Student: How does a small helical protein get a grip on a surface that mixes greasy side chains, charged groups and exposed backbone? The target is a YokE-like PH domain-containing protein from Actinomycetes, and the binder is a 91-residue minibinder.

The target sequence is MKQLYQRSSTATTADRLDRSLRDAINAHAEANQLGNVLADVTTACETRSVRLYKNGLLARITGSGDPDREHRTLVLLTPRYLVIAVTGEKRGIHVRSARLETITLNSSLGLVADSGITVAARWSGAVAEQATAAFHLGLGDDQAGRTFSSVLSDAVTNAKAR

The starting binder is MKELEEVVRAIVEKRKENKDVRELGAEVLAALEAGDYELARERGERFFIFMAYIVGMANNAGADSNYYSKETKEHIAALSRLVERLREILQ

Predicted structure:
Amino acid sequence: MKQLYQRSSTATTADRLDRSLRDAINAHAEANQLGNVLADVTTACETRSVRLYKNGLLARITGSGDPDREHRTLVLLTPRYLVIAVTGEKRGIHVRSARLETITLNSSLGLVADSGITVAARWSGAVAEQATAAFHLGLGDDQAGRTFSSVLSDAVTNAKAR
Amino acid sequence: MKELEEVVRAIVEKRKENKDVRELGAEVLAALEAGDYELARERGERFFIFMAYIVGMANNAGADSNYYSKETKEHIAALSRLVERLREILQ
Repeated sequence: MKQLYQRSSTATTADRLDRSLRDAINAHAEANQLGNVLADVTTACETRSVRLYKNGLLARITGSGDPDREHRTLVLLTPRYLVIAVTGEKRGIHVRSARLETITLNSSLGLVADSGITVAARWSGAVAEQATAAFHLGLGDDQAGRTFSSVLSDAVTNAKAR
Repeated sequence: MKELEEVVRAIVEKRKENKDVRELGAEVLAALEAGDYELARERGERFFIFMAYIVGMANNAGADSNYYSKETKEHIAALSRLVERLREILQ
């Protein structure tokens, strides 16, 4: 499969988030009883993703159509939760979260030219069925993206060891 | 391994417009036909990883996507369990 996105990641912190993103994350946390997740963030990463393919019939058929030419993915790690906020001009802000012990991580094994890691988890905040579902966490093929992927992997392993 | 063959065929039929789905699925089926169960396990794992990725990309691309049916998602989950069972048998 051809490369779908150019992605670049930057390490960030909870106190650098703009108001709309903070409000969306806090609303999600309240609705799903996660507590004050922004106060508990241990690692945060923001990824800018620019669509390289042209949206069209083929993208619609494969299910990889994306209404935004550019979107940003904020990912937050706390001791108990992975929280993901995706922001795009057309899609708006969408927040989902999962308990670390429910997560299974799948690397692409070179099957696709898309950086990041696929996360299977029981997601809160998704409208779809509450069973385990896949979400591809886009991360840059860069130092910040690789660092976050490594930190996430360790956190999941530690959460399951308890 | 009849159940694994059935699940792979179901996924491929639902997404036969996707060349990668057809090719990766066919590799699993060919390994099963040849009785090469270690190859079938390896190719089944690759097929599962690809299917999980495209479902996960559909969810990433849309806030709430029903592009992949509940039945398809259930077959992908079954694929994962059957590949894992095959790995355990082959140990």

Tutor: It has to cover nonpolar patches while finding partners for the polar groups it buries. In the starting design, the binder's third helix and the loop after it do that work. Every structure and outcome here comes from a structure prediction model, and none is a binding measurement. Each variant is compared with the parent, meaning the best design so far.

Student: In that third helix, the binder's Gly56 makes a backbone-to-backbone hydrogen bond with the target's His136. What happens with Gly56 to Phe?

Tutor: The variant is far less likely to bind, by the model, which finds no reliable way to dock it. Such a bond needs the two main chains very close together, and a phenyl ring probably holds them apart.

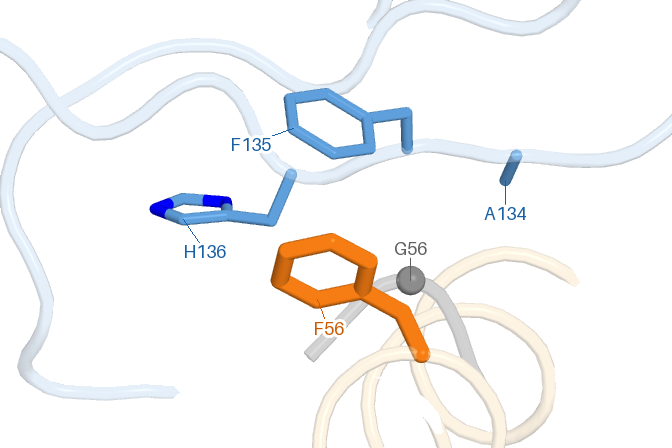
Gly56 to Phe near the target's Ala134, Phe135 and His136, with the old side chain in gray, the new one in orange and target residues in blue. In every panel, a dashed line is a polar contact in that particular model; the text counts only contacts that most of the models share.

Student: The binder's Asn18 lies in a loop and has no consistent contact with the target. What about Asn18 to His?

Tutor: The modelled interface deteriorates. The histidine only grazes the target's Ile61, and that contact does not explain the loss. Asn18 stays.

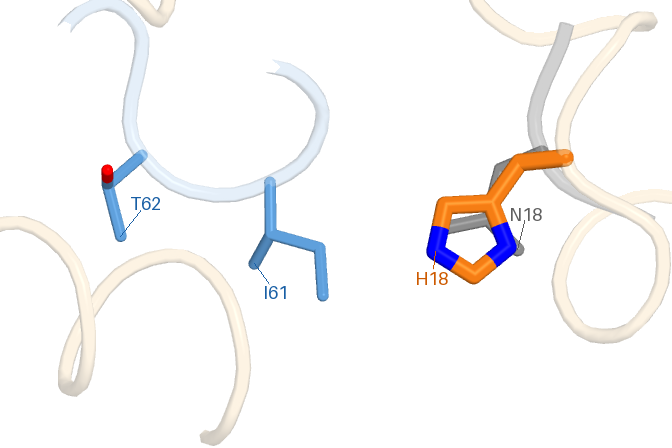
Asn18 to His beside the target's Ile61 and Thr62.

Student: Its neighbor Glu17 also lacks a regular partner on the target. How does Glu17 to Asp fare?

Tutor: This variant is more likely to bind, by the model, and becomes the parent. Asp17 just brushes the target's Arg60, while the binder's Arg15 gains a hydrogen bond to the backbone of that arginine. The mutation keeps the charge and removes a methylene, so the benefit may be indirect, with the shorter side chain settling the loop in a way that positions Arg15.

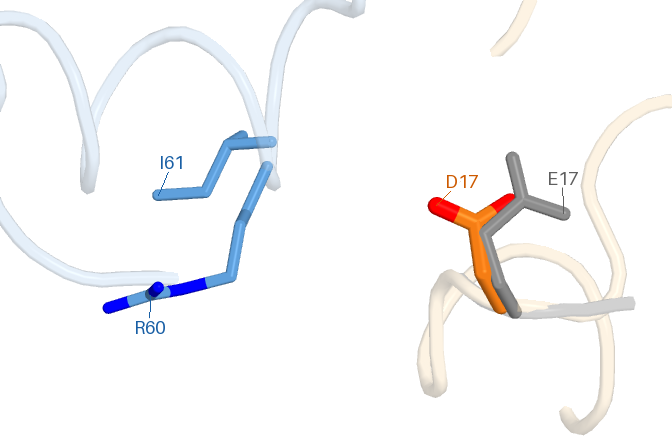
Glu17 to Asp near the target's Arg60 and Ile61.

Student: Back in the third helix, Met57 rests against the target's Tyr5, Thr62 and His136. Suppose we take Met57 to Lys?

Tutor: The modelled interface deteriorates sharply. Lys57 lies against the target's Leu4 and Tyr5, giving up Thr62 and His136. The binder's Arg15, Asn18 and Tyr68 also lose their hydrogen bonds to the target backbone from Arg60 to Thr62. Lysine has about the reach of methionine, but its charged tip needs water or a partner, and it probably cannot sit where the nonpolar one does.

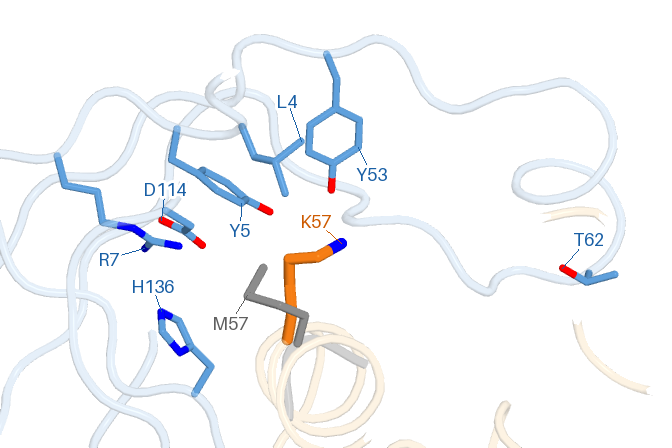
Met57 to Lys among the target's Leu4, Tyr5, Thr62 and His136.

Student: And Met57 to Ser, putting a small uncharged residue among those same neighbors?

Tutor: By the model, that too is much less likely to bind. Serine makes only glancing contact with the target's His136. Taken with lysine, this suggests that the position needs both length and nonpolar character. The parent keeps Met57.

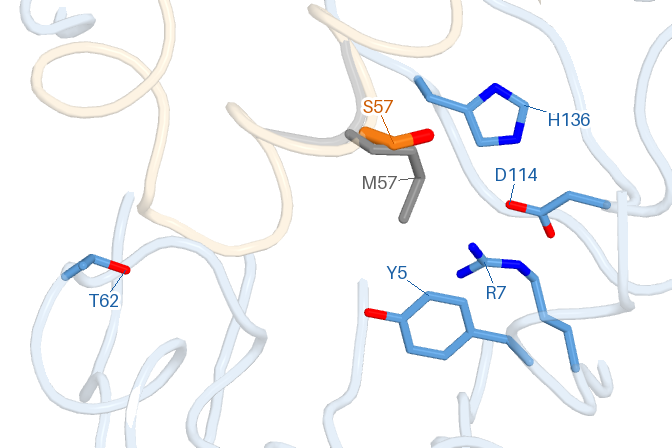
Met57 to Ser with the target's Tyr5, Thr62 and His136.

Student: The binder's Tyr53 contacts the target's Leu4, Val112, Asp114 and His136, and hydrogen bonds to Asp114. What does Tyr53 to Thr do?

Tutor: It makes binding far less likely in the prediction, and no dependable arrangement of the complex emerges. Threonine has a hydroxyl too, but presumably it can neither reach the aspartate nor cover the surface that the ring covers. This mutation cannot tell us which loss matters more.

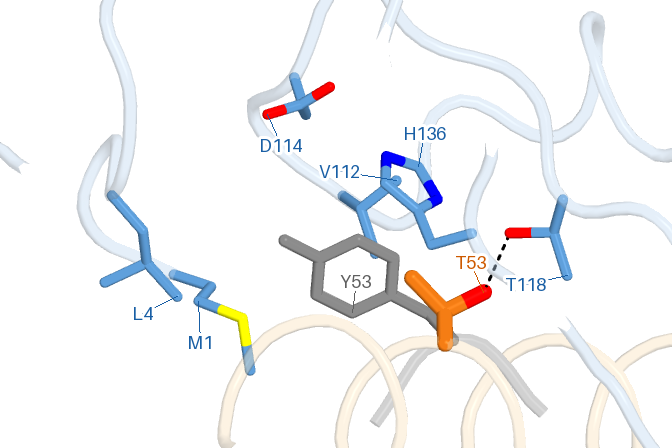
Tyr53 to Thr near the target's Leu4, Val112, Asp114 and His136.

Student: The binder's Ala61 lightly touches the target's loop from Ser64 to Pro67, and also Arg91. What about Ala61 to Lys?

Tutor: The variant is less likely to bind, by the model. Lys61 does settle against the target's Gly65 and Asp66, but it forms no salt bridge with the aspartate. It may be bringing bulk and charge into a tight spot without enough in return.

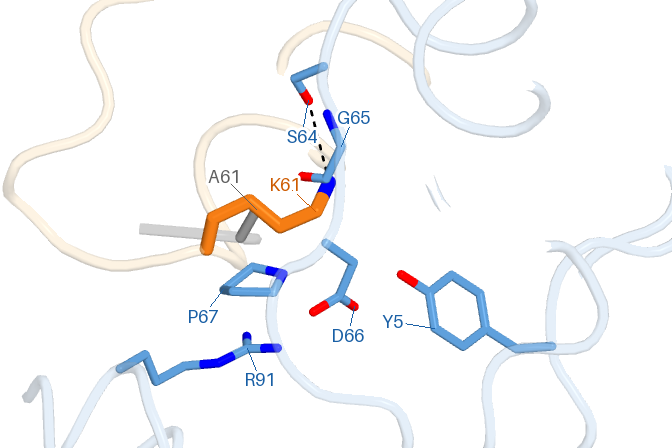
Ala61 to Lys beside the target's Gly65, Asp66, Pro67 and Arg91.

Student: What if that same lightly touching residue changes from Ala61 to Arg?

Tutor: Again the modelled interface deteriorates. Yet Arg61 hydrogen bonds to the target's Tyr5, Thr62 and Ser64, and leans on Leu58, Thr62, Gly65 and Asp66. The binder's Tyr68 gains packing against the target's Thr62, while Tyr67 loses it with Ser64. More contacts need not mean a better design. For both lysine and arginine, the cost of confining a long charged side chain and stripping its water may outweigh the gains, so Ala61 remains.

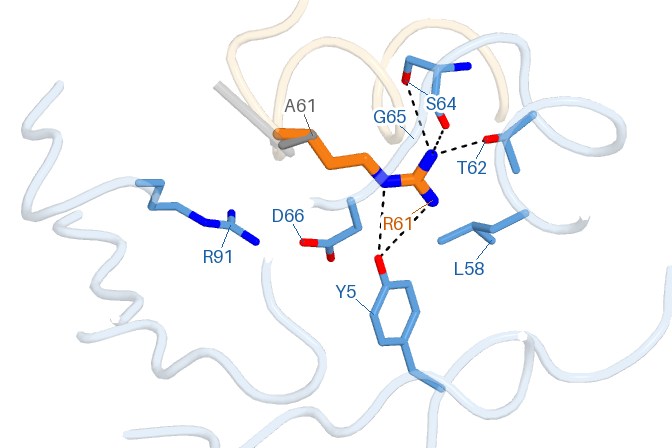
Ala61 to Arg among the target's Tyr5, Leu58, Thr62, Ser64 and Asp66.

Student: The binder's Ile49 sits on the target's Ser108, Leu109 and Leu111. How does Ile49 to Val compare?

Tutor: Binding becomes less likely, by the model. Val49 keeps those partners and adds the target's Asn106, but the binder's Met57 loses contact with the target's Thr62. Valine is a carbon smaller, so it may fill the space against the leucines less well and let the helix shift. Isoleucine is retained.

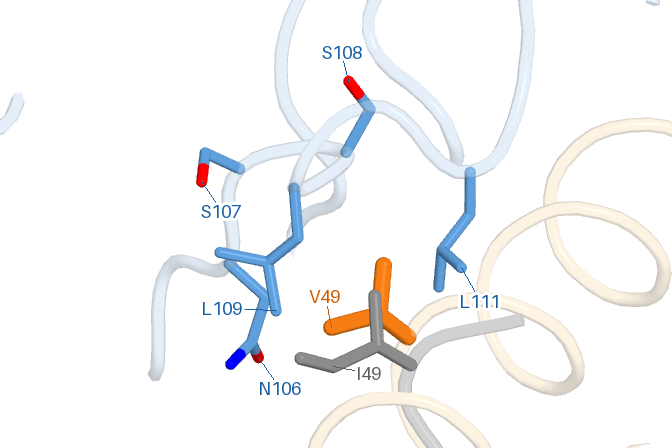
Ile49 to Val against the target's Asn106, Ser108, Leu109 and Leu111.

Student: Next door, Phe50 lies against the target's Met1 and Val112. What comes of Phe50 to His?

Tutor: The modelled interface deteriorates severely, to the point that the binder cannot be placed with confidence. Histidine is still a flat ring, but it is smaller and its nitrogens need hydrogen bond partners. Methionine and valine side chains have little to offer them, so nonpolar character is probably what counts here.

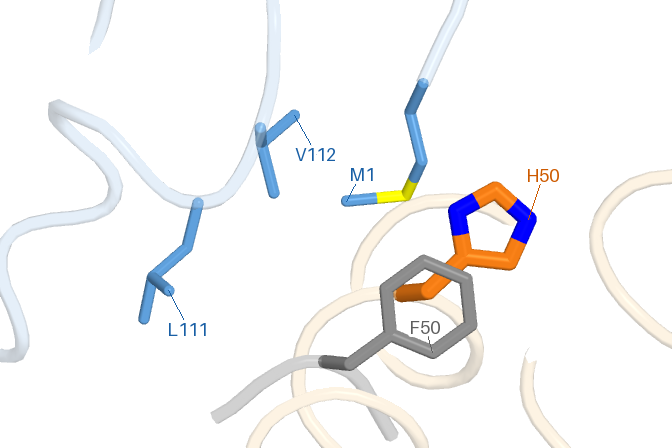
Phe50 to His near the target's Met1, Leu111 and Val112.

Student: In the binder's first helix, Arg15 now hydrogen bonds to the backbone of the target's Arg60 and Ile61. What happens with Arg15 to Met?

Tutor: The variant is far more likely to bind, by the model, and takes over as the parent. Met15 packs against the target's Ile61, and the binder shifts its position. Its Ile54 now meets that isoleucine too, while its Asp64 forms a salt bridge with the target's Arg96 and contacts Val127. In exchange, the binder's Asn18 and Asn59 lose hydrogen bonds to the target's Ile61 and Arg96, and Met57 leaves Thr62. A plausible reading is that covering the isoleucine with nonpolar side chains is worth more than bonding to its backbone, though the new seating may contribute as well.

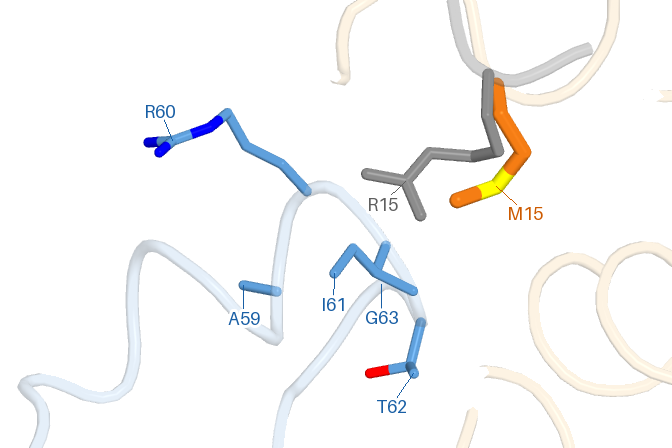
Arg15 to Met beside the target's Arg60, Ile61 and Thr62.

Student: The binder's Phe48 only skims the target's Asn106. What about Phe48 to Tyr?

Tutor: The modelled interface improves, and this mutation is carried forward into a new parent. Tyr48 has light contact with the target's Asn106 and Ala120, and no new hydrogen bond across the interface appears. A hydroxyl may suit a partly exposed edge, but the contacts leave the gain unexplained.

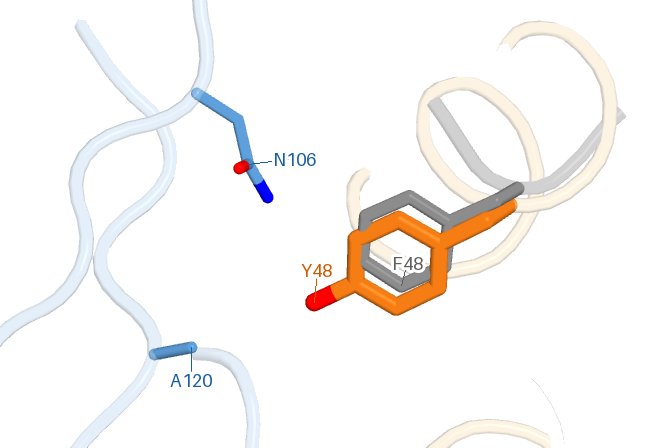
Phe48 to Tyr near the target's Asn106 and Ala120.

Student: In the fourth helix, the binder's Ile76 rests on the target's Ile61. How does Ile76 to Ser turn out?

Tutor: It is less likely to bind, by the model. Ser76 loses the isoleucine and merely brushes the target's Thr62, Ser64 and Gln130. The binder's Ile54 trades the target's Leu57 for Thr62, and its Ala77 picks up Glu129. Gone too are the hydrogen bond from the binder's Asn60 to the target's Arg91 and the salt bridge from Asp64 to Arg96. Serine is probably too small and polar to complete the cluster around the target's Ile61, so Ile76 stays.

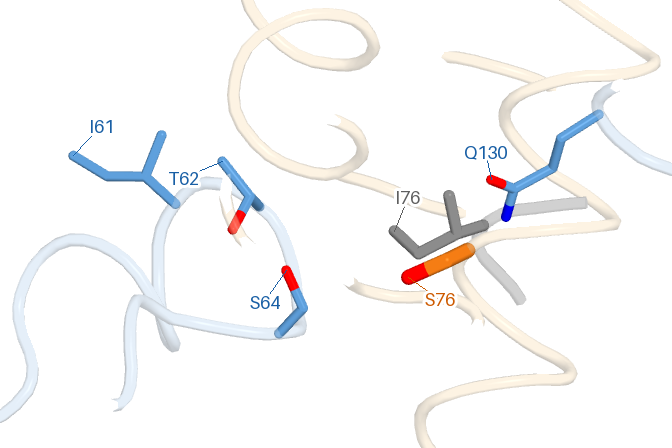
Ile76 to Ser with the target's Thr62, Ser64 and Gln130.

Student: Further along that helix, Glu84 contacts the target's Thr132. What does Glu84 to Gln do?

Tutor: The modelled interface deteriorates, and the parent stands. Gln84 keeps the contact and even adds a hydrogen bond to the backbone of Thr132, so the local contacts do not account for the result. The lost negative charge might matter, perhaps within the binder itself.

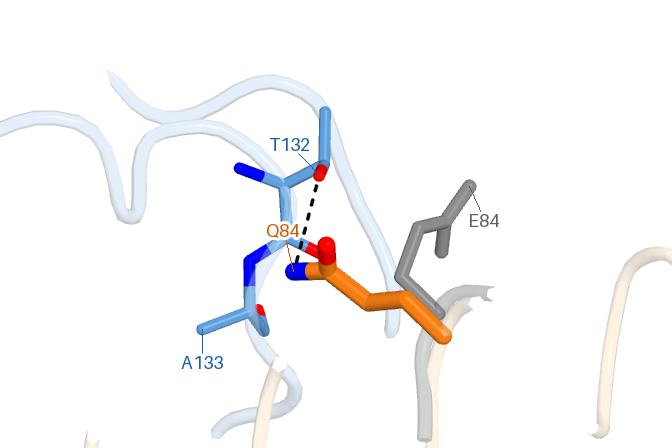
Glu84 to Gln beside the target's Thr132 and Ala133.

Student: In this parent, Gly56 still pairs its backbone with the target's His136. What about Gly56 to Val?

Tutor: By the model, the variant is much less likely to bind, and it has no trustworthy docked structure. Valine is smaller than phenylalanine, but it branches right beside the backbone. Both results suggest that there is little room for a side chain here.

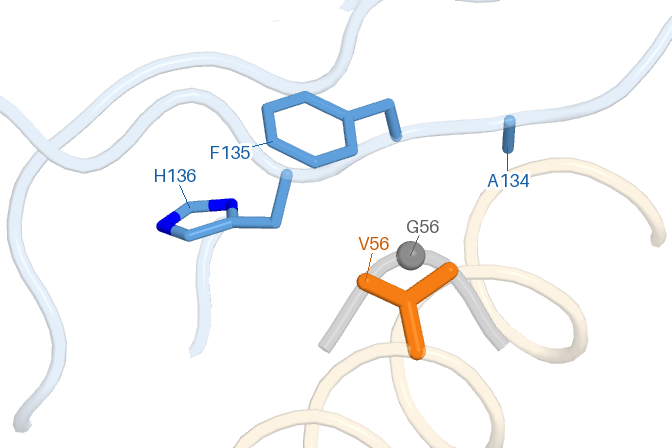
Gly56 to Val near the target's Ala134, Phe135 and His136.

Student: So which design comes out best?

Tutor: The one combining Glu17 to Asp, Arg15 to Met and Phe48 to Tyr. By the model it is far more likely to bind than the starting design, and its interface is predicted with confidence.

Its sequence is MKELEEVVRAIVEKMKDNKDVRELGAEVLAALEAGDYELARERGERFYIFMAYIVGMANNAGADSNYYSKETKEHIAALSRLVERLREILQ

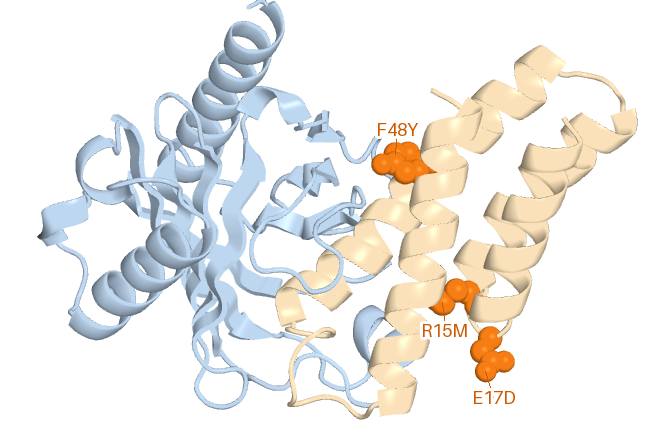
The whole final complex, with the target in pale blue, the binder in pale orange and the side chains that differ from the start as orange spheres.

Student: What does this target want from a binder?

Tutor: The predictions favor a close-fitting third helix. They favor Gly56 for the backbone bond to the target's His136, Tyr53 for covering Val112 and reaching Asp114, and the long, nonpolar Met57 against Tyr5 and His136. The binder's Ile49 and Phe50 supply nonpolar bulk over the target's patch at Leu109, Leu111 and Val112.

They also favor a hydrophobic cluster around the target's Ile61, built from the binder's Met15, Ile54 and Ile76. At the edges they prefer Asp17, Asn18, Tyr48 and Glu84, for less certain reasons. The binder's Asn59, Asn60 and Asp64 provide polar links, though no variant tests them directly.

What the predictions discourage is bulk at binder position 56, long positive side chains at 57 or 61, and smaller or more polar replacements at 49, 50, 53, 57 and 76. An added hydrogen bond is not, by itself, a reason to expect better binding.